Scientist: The target is a phage portal protein, or perhaps one domain of it, and the binder is a nanobody. Residues are numbered sequentially along each chain, not by an antibody scheme.
Target sequence: MSNLSAFMRANVEQIENHKFAASPRIKGEDGKPMEWEICCISADEYARIRSACIRQVPVPGKKGQYTQQLDTYTFQAKVAARCTVFPDLNNAALQNDWGVAKPEELIGKLLIGGEFDDYVTEVFQVNGFKTDDDMVAEAKN
Starting nanobody: QVQLQESGGGLVQAGGSLRLSCAASGNTFSSYWMGWYRQAPGKEREFVAAIYGSGSTYYADSVKGRFTISRDNAKNTVYLQMNSLKPEDTAVYYCASGGLKYWGQGTQVTVSS

In silico complex, binder last:
């Protein structure tokens, strides 16, 4: 019973947020690229996001049969948006300026394709996931 | 871990030119963009130039038209060609990976009057 206090929310250390300059095109008043701030999320929150991105897809050549496939882009955008502490992707004025209504839509407008891929990679690494590049590098060794 | 190594700094007269190099080891070249920053004594680090994997470039207003960033993907190297140098360009120049995740140790550029 006394050793369970280590598992209390107040006693479990949190991983510090990480900084990442997602785009050199987005600069502050000092002329420096703005650093985005990334947090970690719990395993159950990650699973909830993933579950929400599962789509039913017909099995080719088998009438009335369906399989589940992950909408990979939507999943990545939702995880990246949820882990973004700064900028506030839920800000209504910012969303309205970009003509979107959701934070995962906003991130997809703010970043061009390569910037988005870099940012998603960083978000997943911050959350402790291996990237495809990490797995390829390990396989070569 | 990724290592970035700058070279090519030195002392040059105003109006002169220098070419800086940044050799990347590891997988730093997989970042969509790479950049050059500089820091004068007593000032904050400032953005100089960026280059995307596509070869597209972006420059701070203070260096536009004078500096040219380029890359050689075969050598995993980023360059900064600095022309028409001014005393205001005196700084330590740093190479950085996209996201500003990895930095080089810096190379000194000194432009004399």
């Amino acid at each position: 019973m006394s050793n369970l206090s280590a598992f209390m929310r107040a006693n479990v250390e949190q991983i510090e947020n990480h900084k990442f300059a997602a785009s050199p095109r987005i600069k502050g008043e000092d002329g420096k690229p703005m650093e985005w701030e990334i947090c970690c999320i719990s395993a159950d929150e990650y699973a909830r996001i993933r579950s929400a991105c599962i789509r039913q897809v017909p099995v080719p050549g088998k009438k009335g049969q369906y399989t589940q496939q992950l909408d990979t882009y939507t999943f990545q955008a939702k995880v990246a948006a949820r882990c973004t502490v700064f900028p506030d992707l839920n800000n209504a004025a910012l969303q309205n300026d970009w003509g979107v209504a959701k934070p995962e839509e906003l991130i997809g407008k703010l970043l061009i394709g390569g910037e988005f891929d870099d940012y998603v990679t960083e978000v997943f690494q911050v959350n402790g996931f291996k990237t495809d590049d990490d797995m390829v590098a390990e396989a070569k060794n | 871990q990724v290592q970035l190594q700058e070279s090519g700094g030195g002392l040059v007269q105003a109006g002169g030119s220098l070419r800086l190099s940044c050799a990347a080891s590891g997988n730093t070249f997989s970042s969509y963009w790479m950049g050059w920053y500089r820091q004068a004594p007593g000032k904050e680090r400032e953005f100089v130039a960026a280059i995307y994997g596509s070869g597209s470039t972006y420059y701070a207003d203070s260096v536009k038209g004078r500096f040219t960033i380029s890359r050689d993907n075969a050598k995993n190297t980023v360059y900064l060609q600095m022309n028409s140098l001014k005393p205001e360009d005196t700084a330590v120049y740093y190479c950085a990976s996209g996201g500003l995740k990895y930095w080089g140790q810096g190379t000194q550029v000194t432009v004399s009057s």
How does the starting design sit?

Colleague: It rests on a target surface made of the loops around Ala21 to Arg25 and Lys27 to Pro33, plus the helix running from Gly114 to Gln125. In the binder's CDR1, Tyr32 lies against the target's Ile112, Gly114 and Glu115, and its backbone hydrogen-bonds to Asp118. Trp33 covers Ala21 and Pro24. In CDR2, Ala50 and Tyr52 meet Pro24, Tyr52 also hydrogen-bonds to Glu115, and Tyr58 reaches Lys27. In CDR3, Gly99 shares a backbone-to-backbone hydrogen bond with Ala21, Leu100 touches Ala21, and Lys101 forms a salt bridge with Glu122 and a hydrogen bond to Gln125. The framework adds Tyr37 and Phe47 against Pro33, and Glu44 paired with Lys32.

Everything here, structures and outcomes alike, is computed at the binding interface, not measured in a laboratory.

Scientist: The first round combines Gly98Arg and Leu100Glu, both in CDR3. In what direction, if any, would the pair move binding to the target?

Colleague: Downward, by prediction, so the starting design remains the incumbent. Gly98 makes only slight contact with the target's Phe20, while Leu100 rests on Ala21. The model finds no reliable placement for the new side chains. Two charges arriving in a largely uncharged spot may be the trouble, but the round can't say which mutation matters.

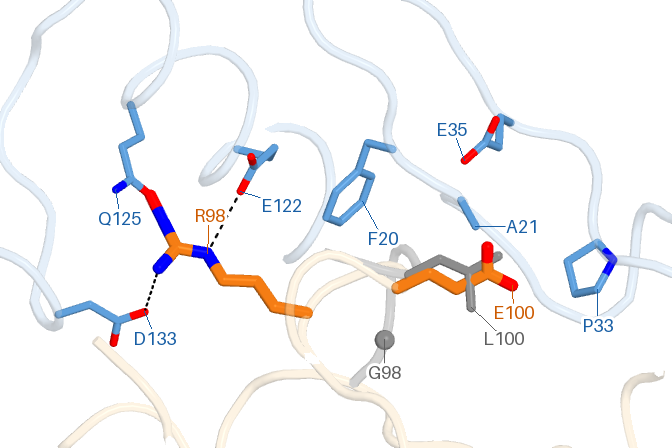
Close-up of Gly98Arg and Leu100Glu, with old side chains gray, new ones orange, and target residues including Phe20, Ala21 and Glu122 blue. In every panel, a dashed line is a polar contact in that particular model; only those that persist from model to model count as bonds in the text.

Scientist: Next come Tyr58Leu and Tyr59Asp, together in CDR2. Please excuse the basic question, but what do they do to affinity for the target?

Colleague: They raise it, according to the predictions, and both are carried forward in a new incumbent. Tyr58 packs against and hydrogen-bonds to the target's Lys27. Leu58 gives that up and lies on Pro24 and Arg25 instead, while the binder's Phe47 picks up Lys27. Residue 59 has no steady target contact before or after. Leucine's greasy side chain plausibly suits Pro24, though the two mutations aren't separated.

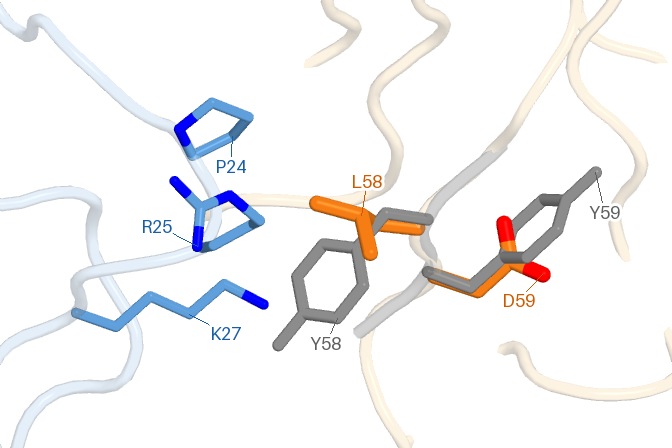
Close-up of Tyr58Leu and Tyr59Asp beside target residues Pro24, Arg25 and Lys27.

Scientist: In CDR3, Lys101Asn. Could it cost the binder some of its grip on the target?

Colleague: Yes, the predicted grip loosens, and by a large margin; the incumbent stands. Lys101 has a salt bridge with the target's Glu122 and a hydrogen bond to Gln125. Asn101 has no trustworthy pose. The likely reason is charge: asparagine is neutral and can't replace lysine's attraction to an acid.

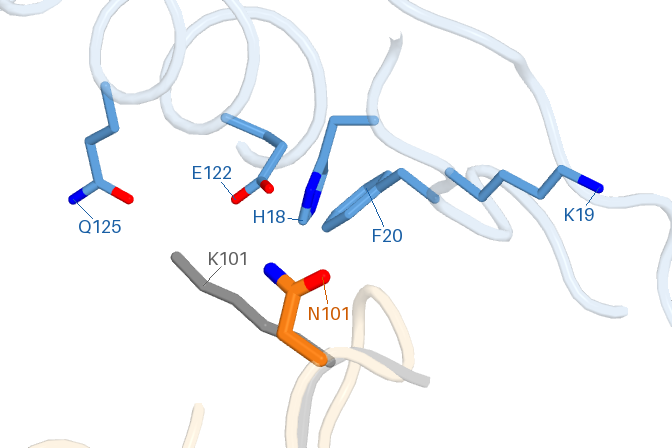
Close-up of Lys101Asn, laid onto the earlier design's pose, near target residues Phe20, Glu122 and Gln125.

Scientist: Ala50Leu, in CDR2. In the computational model, does it tighten or loosen the complex with the target?

Colleague: It loosens the modelled complex badly, so Ala50 stays. That alanine sits against the target's Pro24. The placement of Leu50 is too uncertain to read contacts from, but the larger side chain may simply not fit there.

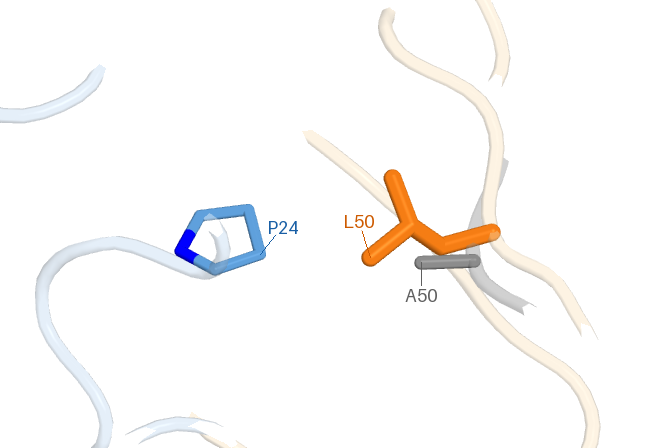
Close-up of Ala50Leu facing target residue Pro24.

Scientist: Now Tyr32Ser, in CDR1. If it were the only difference from the incumbent, would binding remain the same?

Colleague: No, it would be expected to increase, and Ser32 joins the incumbent. Tyr32 spreads over the target's Ile112, Gly114 and Glu115. Ser32 keeps only Gly114 of those, yet its backbone still hydrogen-bonds to Asp118 and its side chain adds a hydrogen bond to the same residue. A small polar group next to an acid seems worth more here than the broad aromatic contact.

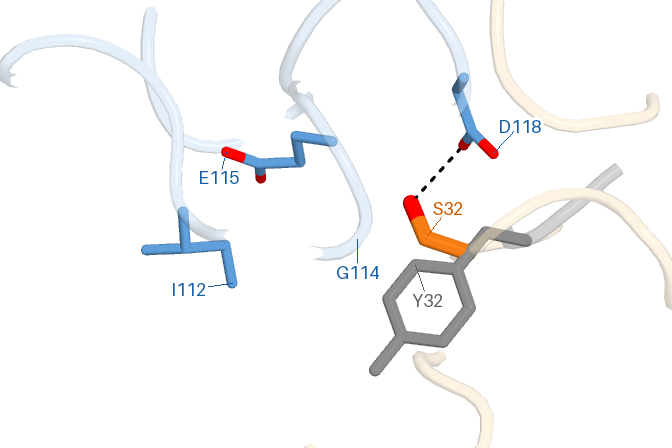
Close-up of Tyr32Ser with target residues Ile112, Gly114, Glu115 and Asp118.

Scientist: Two CDR2 mutations follow, Tyr52Phe and Leu58Phe. In what direction, if any, would they move binding?

Colleague: Downward in the predictions, and neither is kept. Phe52 still covers the target's Pro24, Ile112 and Glu115 but loses the hydrogen bond to Glu115, as phenylalanine has no hydroxyl. Phe58 holds on to Arg25 and drops Pro24. Either change could contribute; the pair doesn't tell us how much.

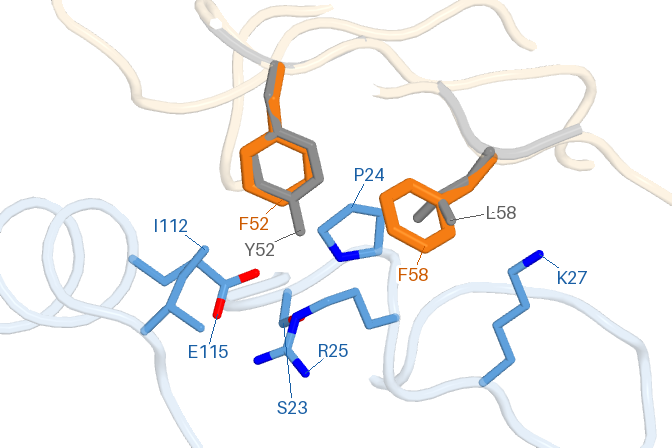
Close-up of Tyr52Phe and Leu58Phe around target residues Pro24, Arg25, Ile112 and Glu115.

Scientist: And Trp33Leu, in CDR1: what does it do to affinity for the target?

Colleague: It reduces the predicted affinity sharply, and the incumbent keeps its tryptophan. Trp33 lies across the target's Ala21 and Pro24. Leu33 has no dependable pose. Leucine is greasy too, so the loss probably reflects tryptophan's greater size and aromatic surface.

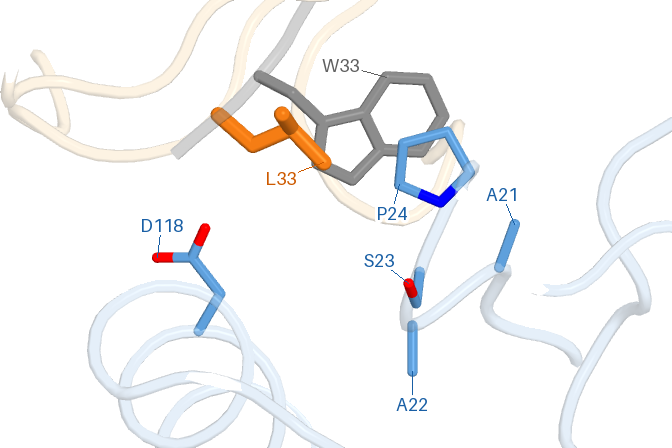
Close-up of Trp33Leu near target residues Ala21, Pro24 and Asp118.

Scientist: Here is Tyr52Phe again, this time alone. Could it cost the binder some of its grip?

Colleague: Yes, the grip is predicted to loosen, so Tyr52 remains. Phe52 still packs on the target's Pro24 and Glu115, and it exchanges Ile112 for Arg25. What disappears is the hydrogen bond to Glu115. With the mutation isolated, the missing hydroxyl is the likeliest cause.

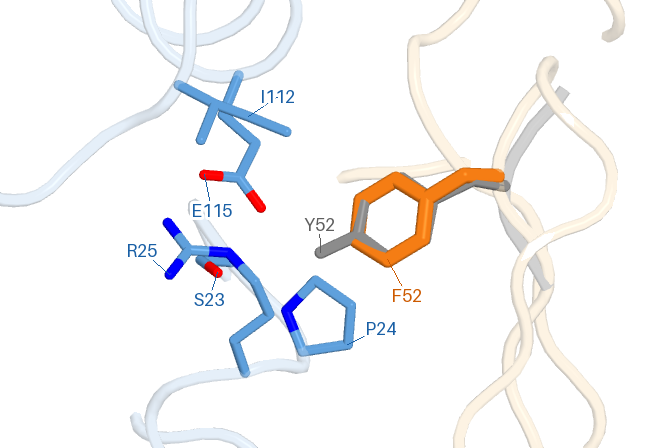
Close-up of Tyr52Phe with target residues Pro24, Arg25, Ile112 and Glu115.

Scientist: Ser32Thr in CDR1 comes paired with Leu58Phe in CDR2. Does the pair tighten or loosen the modelled complex?

Colleague: It loosens it, and the incumbent is unchanged. Thr32 retains both hydrogen bonds to the target's Asp118, and its side chain adds one to the backbone of Gly114. The binder's Tyr52 also gains a hydrogen bond to Arg25. Against that, Phe58 loses Pro24. That loss may outweigh the gains, but the contacts don't settle it, and neither mutation can be blamed alone.

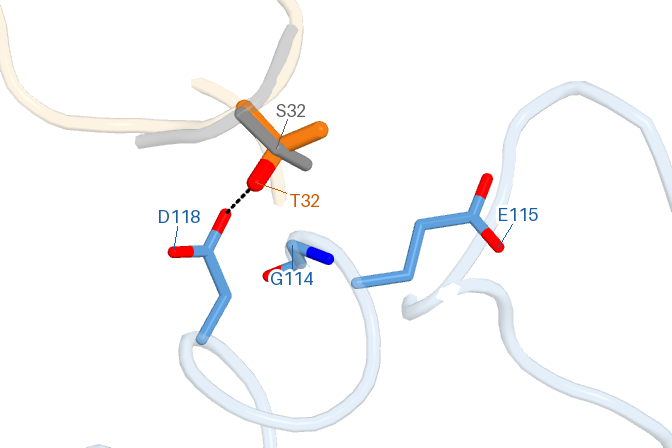
Close-up of Ser32Thr, one of this round's two mutations, with target residues Gly114, Glu115 and Asp118.

Scientist: Gly99Asn, in CDR3. If that were the only difference from the incumbent, would binding remain the same?

Colleague: No, it would be predicted to decrease greatly, so Gly99 stays. This glycine has no side chain, and its backbone bonds to the backbone of the target's Ala21. Asn99 gets no convincing placement. A side chain of any real size may be unwelcome so close to the target.

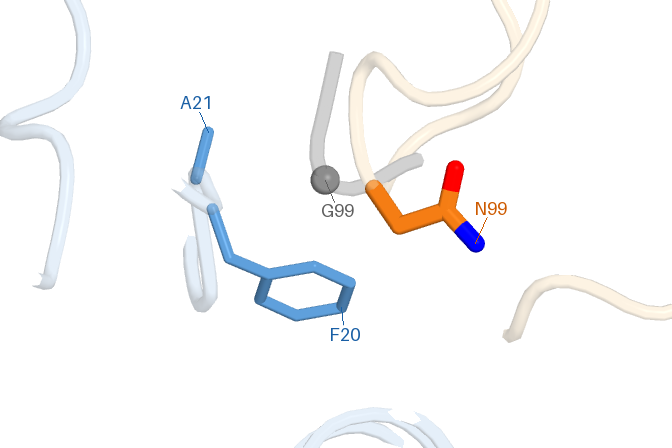
Close-up of Gly99Asn beside target residues Phe20 and Ala21.

Scientist: The next round pairs Ser32Tyr, which restores the starting residue, with Gly99Pro. In what direction do they move binding?

Colleague: Steeply downward, by prediction, and both are dropped. Ser32 gives up its place beside the target's Gly114 and Asp118, and Gly99 its backbone bond to Ala21, with no reliable pose for either replacement. Proline's backbone nitrogen carries no hydrogen to donate, which may hurt at a position that works through its backbone. Tyr32 may add to the loss, but the round doesn't separate them.

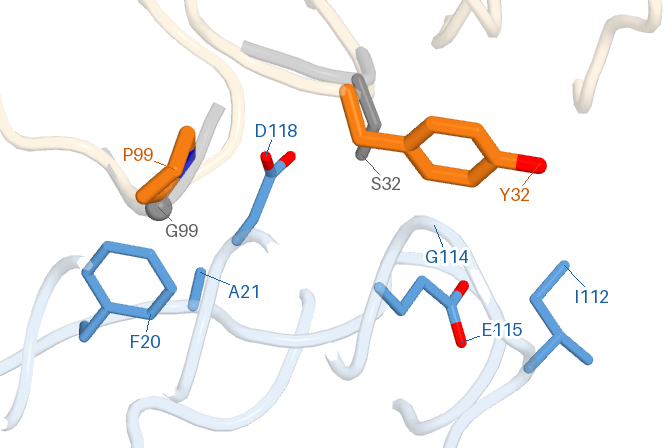
Close-up of Ser32Tyr and Gly99Pro near target residues Ala21, Gly114 and Asp118.

Scientist: What does Gly99Ile do to affinity for the target?

Colleague: It reduces it heavily in the model, and the incumbent keeps glycine. Once more the backbone pairing with the target's Ala21 is at stake, and Ile99 can't be placed with confidence. Isoleucine is greasy where asparagine is polar, so bulk looks like a better explanation than polarity.

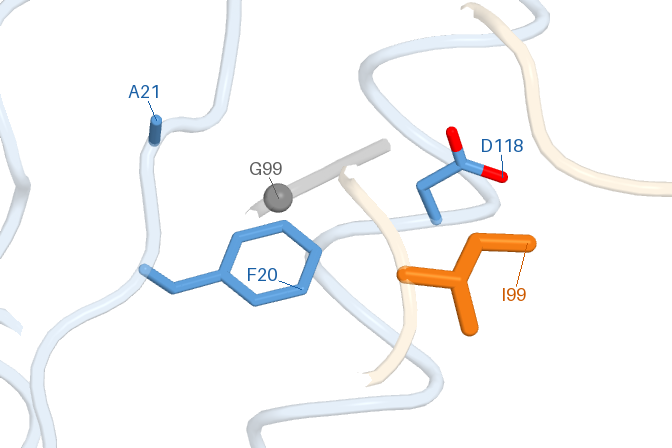
Close-up of Gly99Ile, laid onto the earlier design's pose, near target residues Phe20, Ala21 and Asp118.

Scientist: Back at the end of CDR3, Lys101Glu. Could this cost the binder some grip?

Colleague: Yes, much of it, the predictions say, so Lys101 stays. Glu101 does find partners, a hydrogen bond to the target's His18 and packing on Phe20. But the salt bridge with Glu122 and the hydrogen bond to Gln125 are gone, and a negative charge now sits near Glu122, where repulsion is the probable problem.

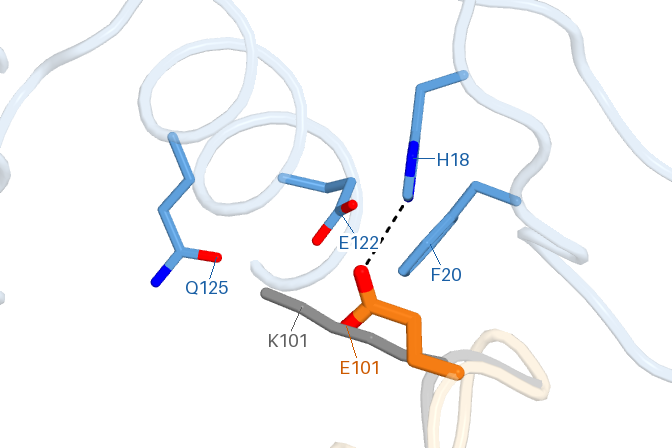
Close-up of Lys101Glu with target residues His18, Phe20, Glu122 and Gln125.

Scientist: Leu100Asn, also in CDR3. Does it tighten or loosen the modelled complex?

Colleague: It tightens it, and Asn100 enters the incumbent. Residue 100 touches the target's Ala21 both before and after. Elsewhere, the binder's Trp33 gains Pro33 and Tyr52 gains a hydrogen bond to Arg25, while Glu44 loses its salt bridge with Lys32. Those shifts may explain the improvement better than residue 100's own contact, which barely changes.

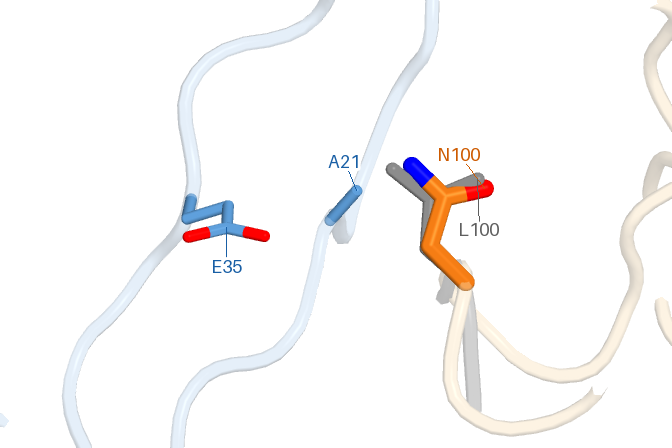
Close-up of Leu100Asn with target residues Ala21 and Glu35.

Scientist: Ala50Trp, in CDR2. As the only difference from the incumbent, would it leave binding the same?

Colleague: No, binding would be expected to fall a long way, and Ala50 remains. Trp50 packs on the target's Pro24 and adds Arg25. Meanwhile Trp33 loses Pro33, Phe47 loses Lys27 and Leu58 loses Pro24. The bulky ring system seems to win its own contacts at its neighbors' expense.

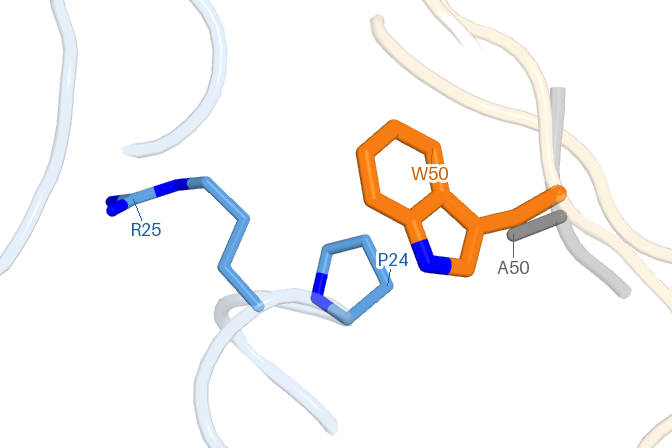
Close-up of Ala50Trp with target residues Pro24 and Arg25.

Scientist: Asn100Ile, then. In what direction does it move binding?

Colleague: Downward, on the computed ranking, so Asn100 stays. Ile100 keeps the target's Ala21 and adds Pro33, and the Glu44 salt bridge with Lys32 returns. But Trp33 and Tyr37 lose Pro33, and Tyr52 loses its hydrogen bond to Arg25. More greasy contact at residue 100 doesn't appear to repay what the neighbors give up.

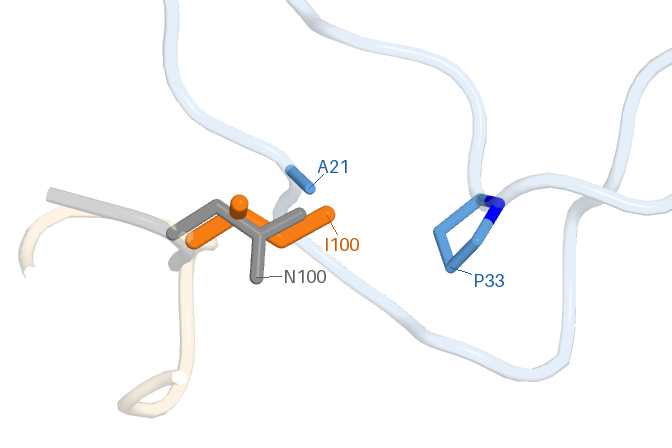
Close-up of Asn100Ile with target residues Ala21 and Pro33.

Scientist: And Tyr52Arg, in CDR2: what does it do to affinity?

Colleague: It reduces the predicted affinity by a large amount, and the incumbent holds. Arg52 forms a salt bridge with the target's Glu115, but it loses Pro24 and Ile112 and brings its positive charge close to Arg25. Phe47 also loses Lys27. Repulsion from Arg25 and the missing aromatic ring probably outweigh the salt bridge.

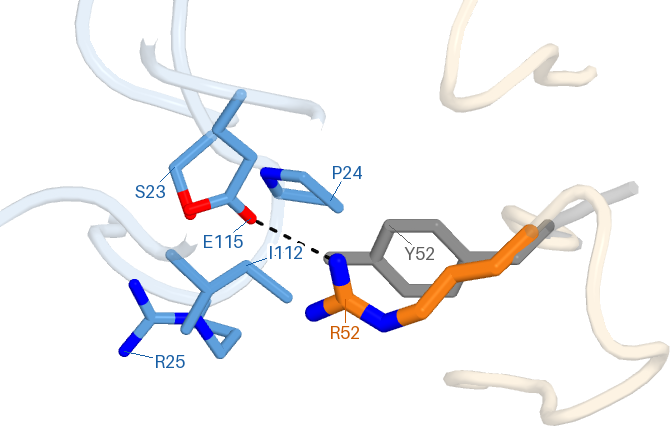
Close-up of Tyr52Arg with target residues Pro24, Arg25, Ile112 and Glu115.

Scientist: Which design is best overall, and what does it carry?

Colleague: The best is the incumbent with Tyr32Ser, Tyr58Leu, Tyr59Asp and Leu100Asn. It is predicted to be far better than the start, with a confidently modelled interface, though whether it really binds is unknown.
Final nanobody: QVQLQESGGGLVQAGGSLRLSCAASGNTFSSSWMGWYRQAPGKEREFVAAIYGSGSTLDADSVKGRFTISRDNAKNTVYLQMNSLKPEDTAVYYCASGGNKYWGQGTQVTVSS

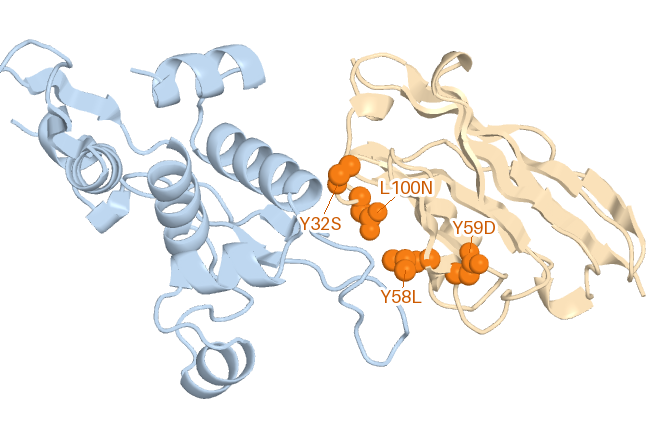
The whole final complex, target pale blue and binder pale orange, with the side chains that differ from the start shown as orange spheres.

Scientist: So what does this target want from a binder?

Colleague: The predictions favor a positive charge at 101, facing the target's Glu122; both a neutral and a negative replacement do badly. They favor glycine at 99, beside Ala21, and a small residue at 50, against Pro24, since every larger side chain tried at either position fares far worse. Position 33 calls for a broad aromatic, as leucine falls well short of tryptophan over Ala21 and Pro24.

Position 52 wants tyrosine, which offers both a ring and a hydroxyl: phenylalanine loses the hydrogen bond to Glu115, and arginine puts a positive charge near Arg25. At 32, serine beats tyrosine beside Asp118; threonine is tried only alongside another mutation, so it stays open. At 100, asparagine is preferred to leucine and isoleucine, while glutamate appears only in a pair.

Leucine at 58 looks favorable over Pro24 and Arg25, but it is never tested alone, and neither is aspartate at 59. The general caution is to avoid bulk where the binder runs close to the target, and to avoid placing a charge near its like. A new contact is no guarantee either: several mutations here gain one and are still predicted to bind less well.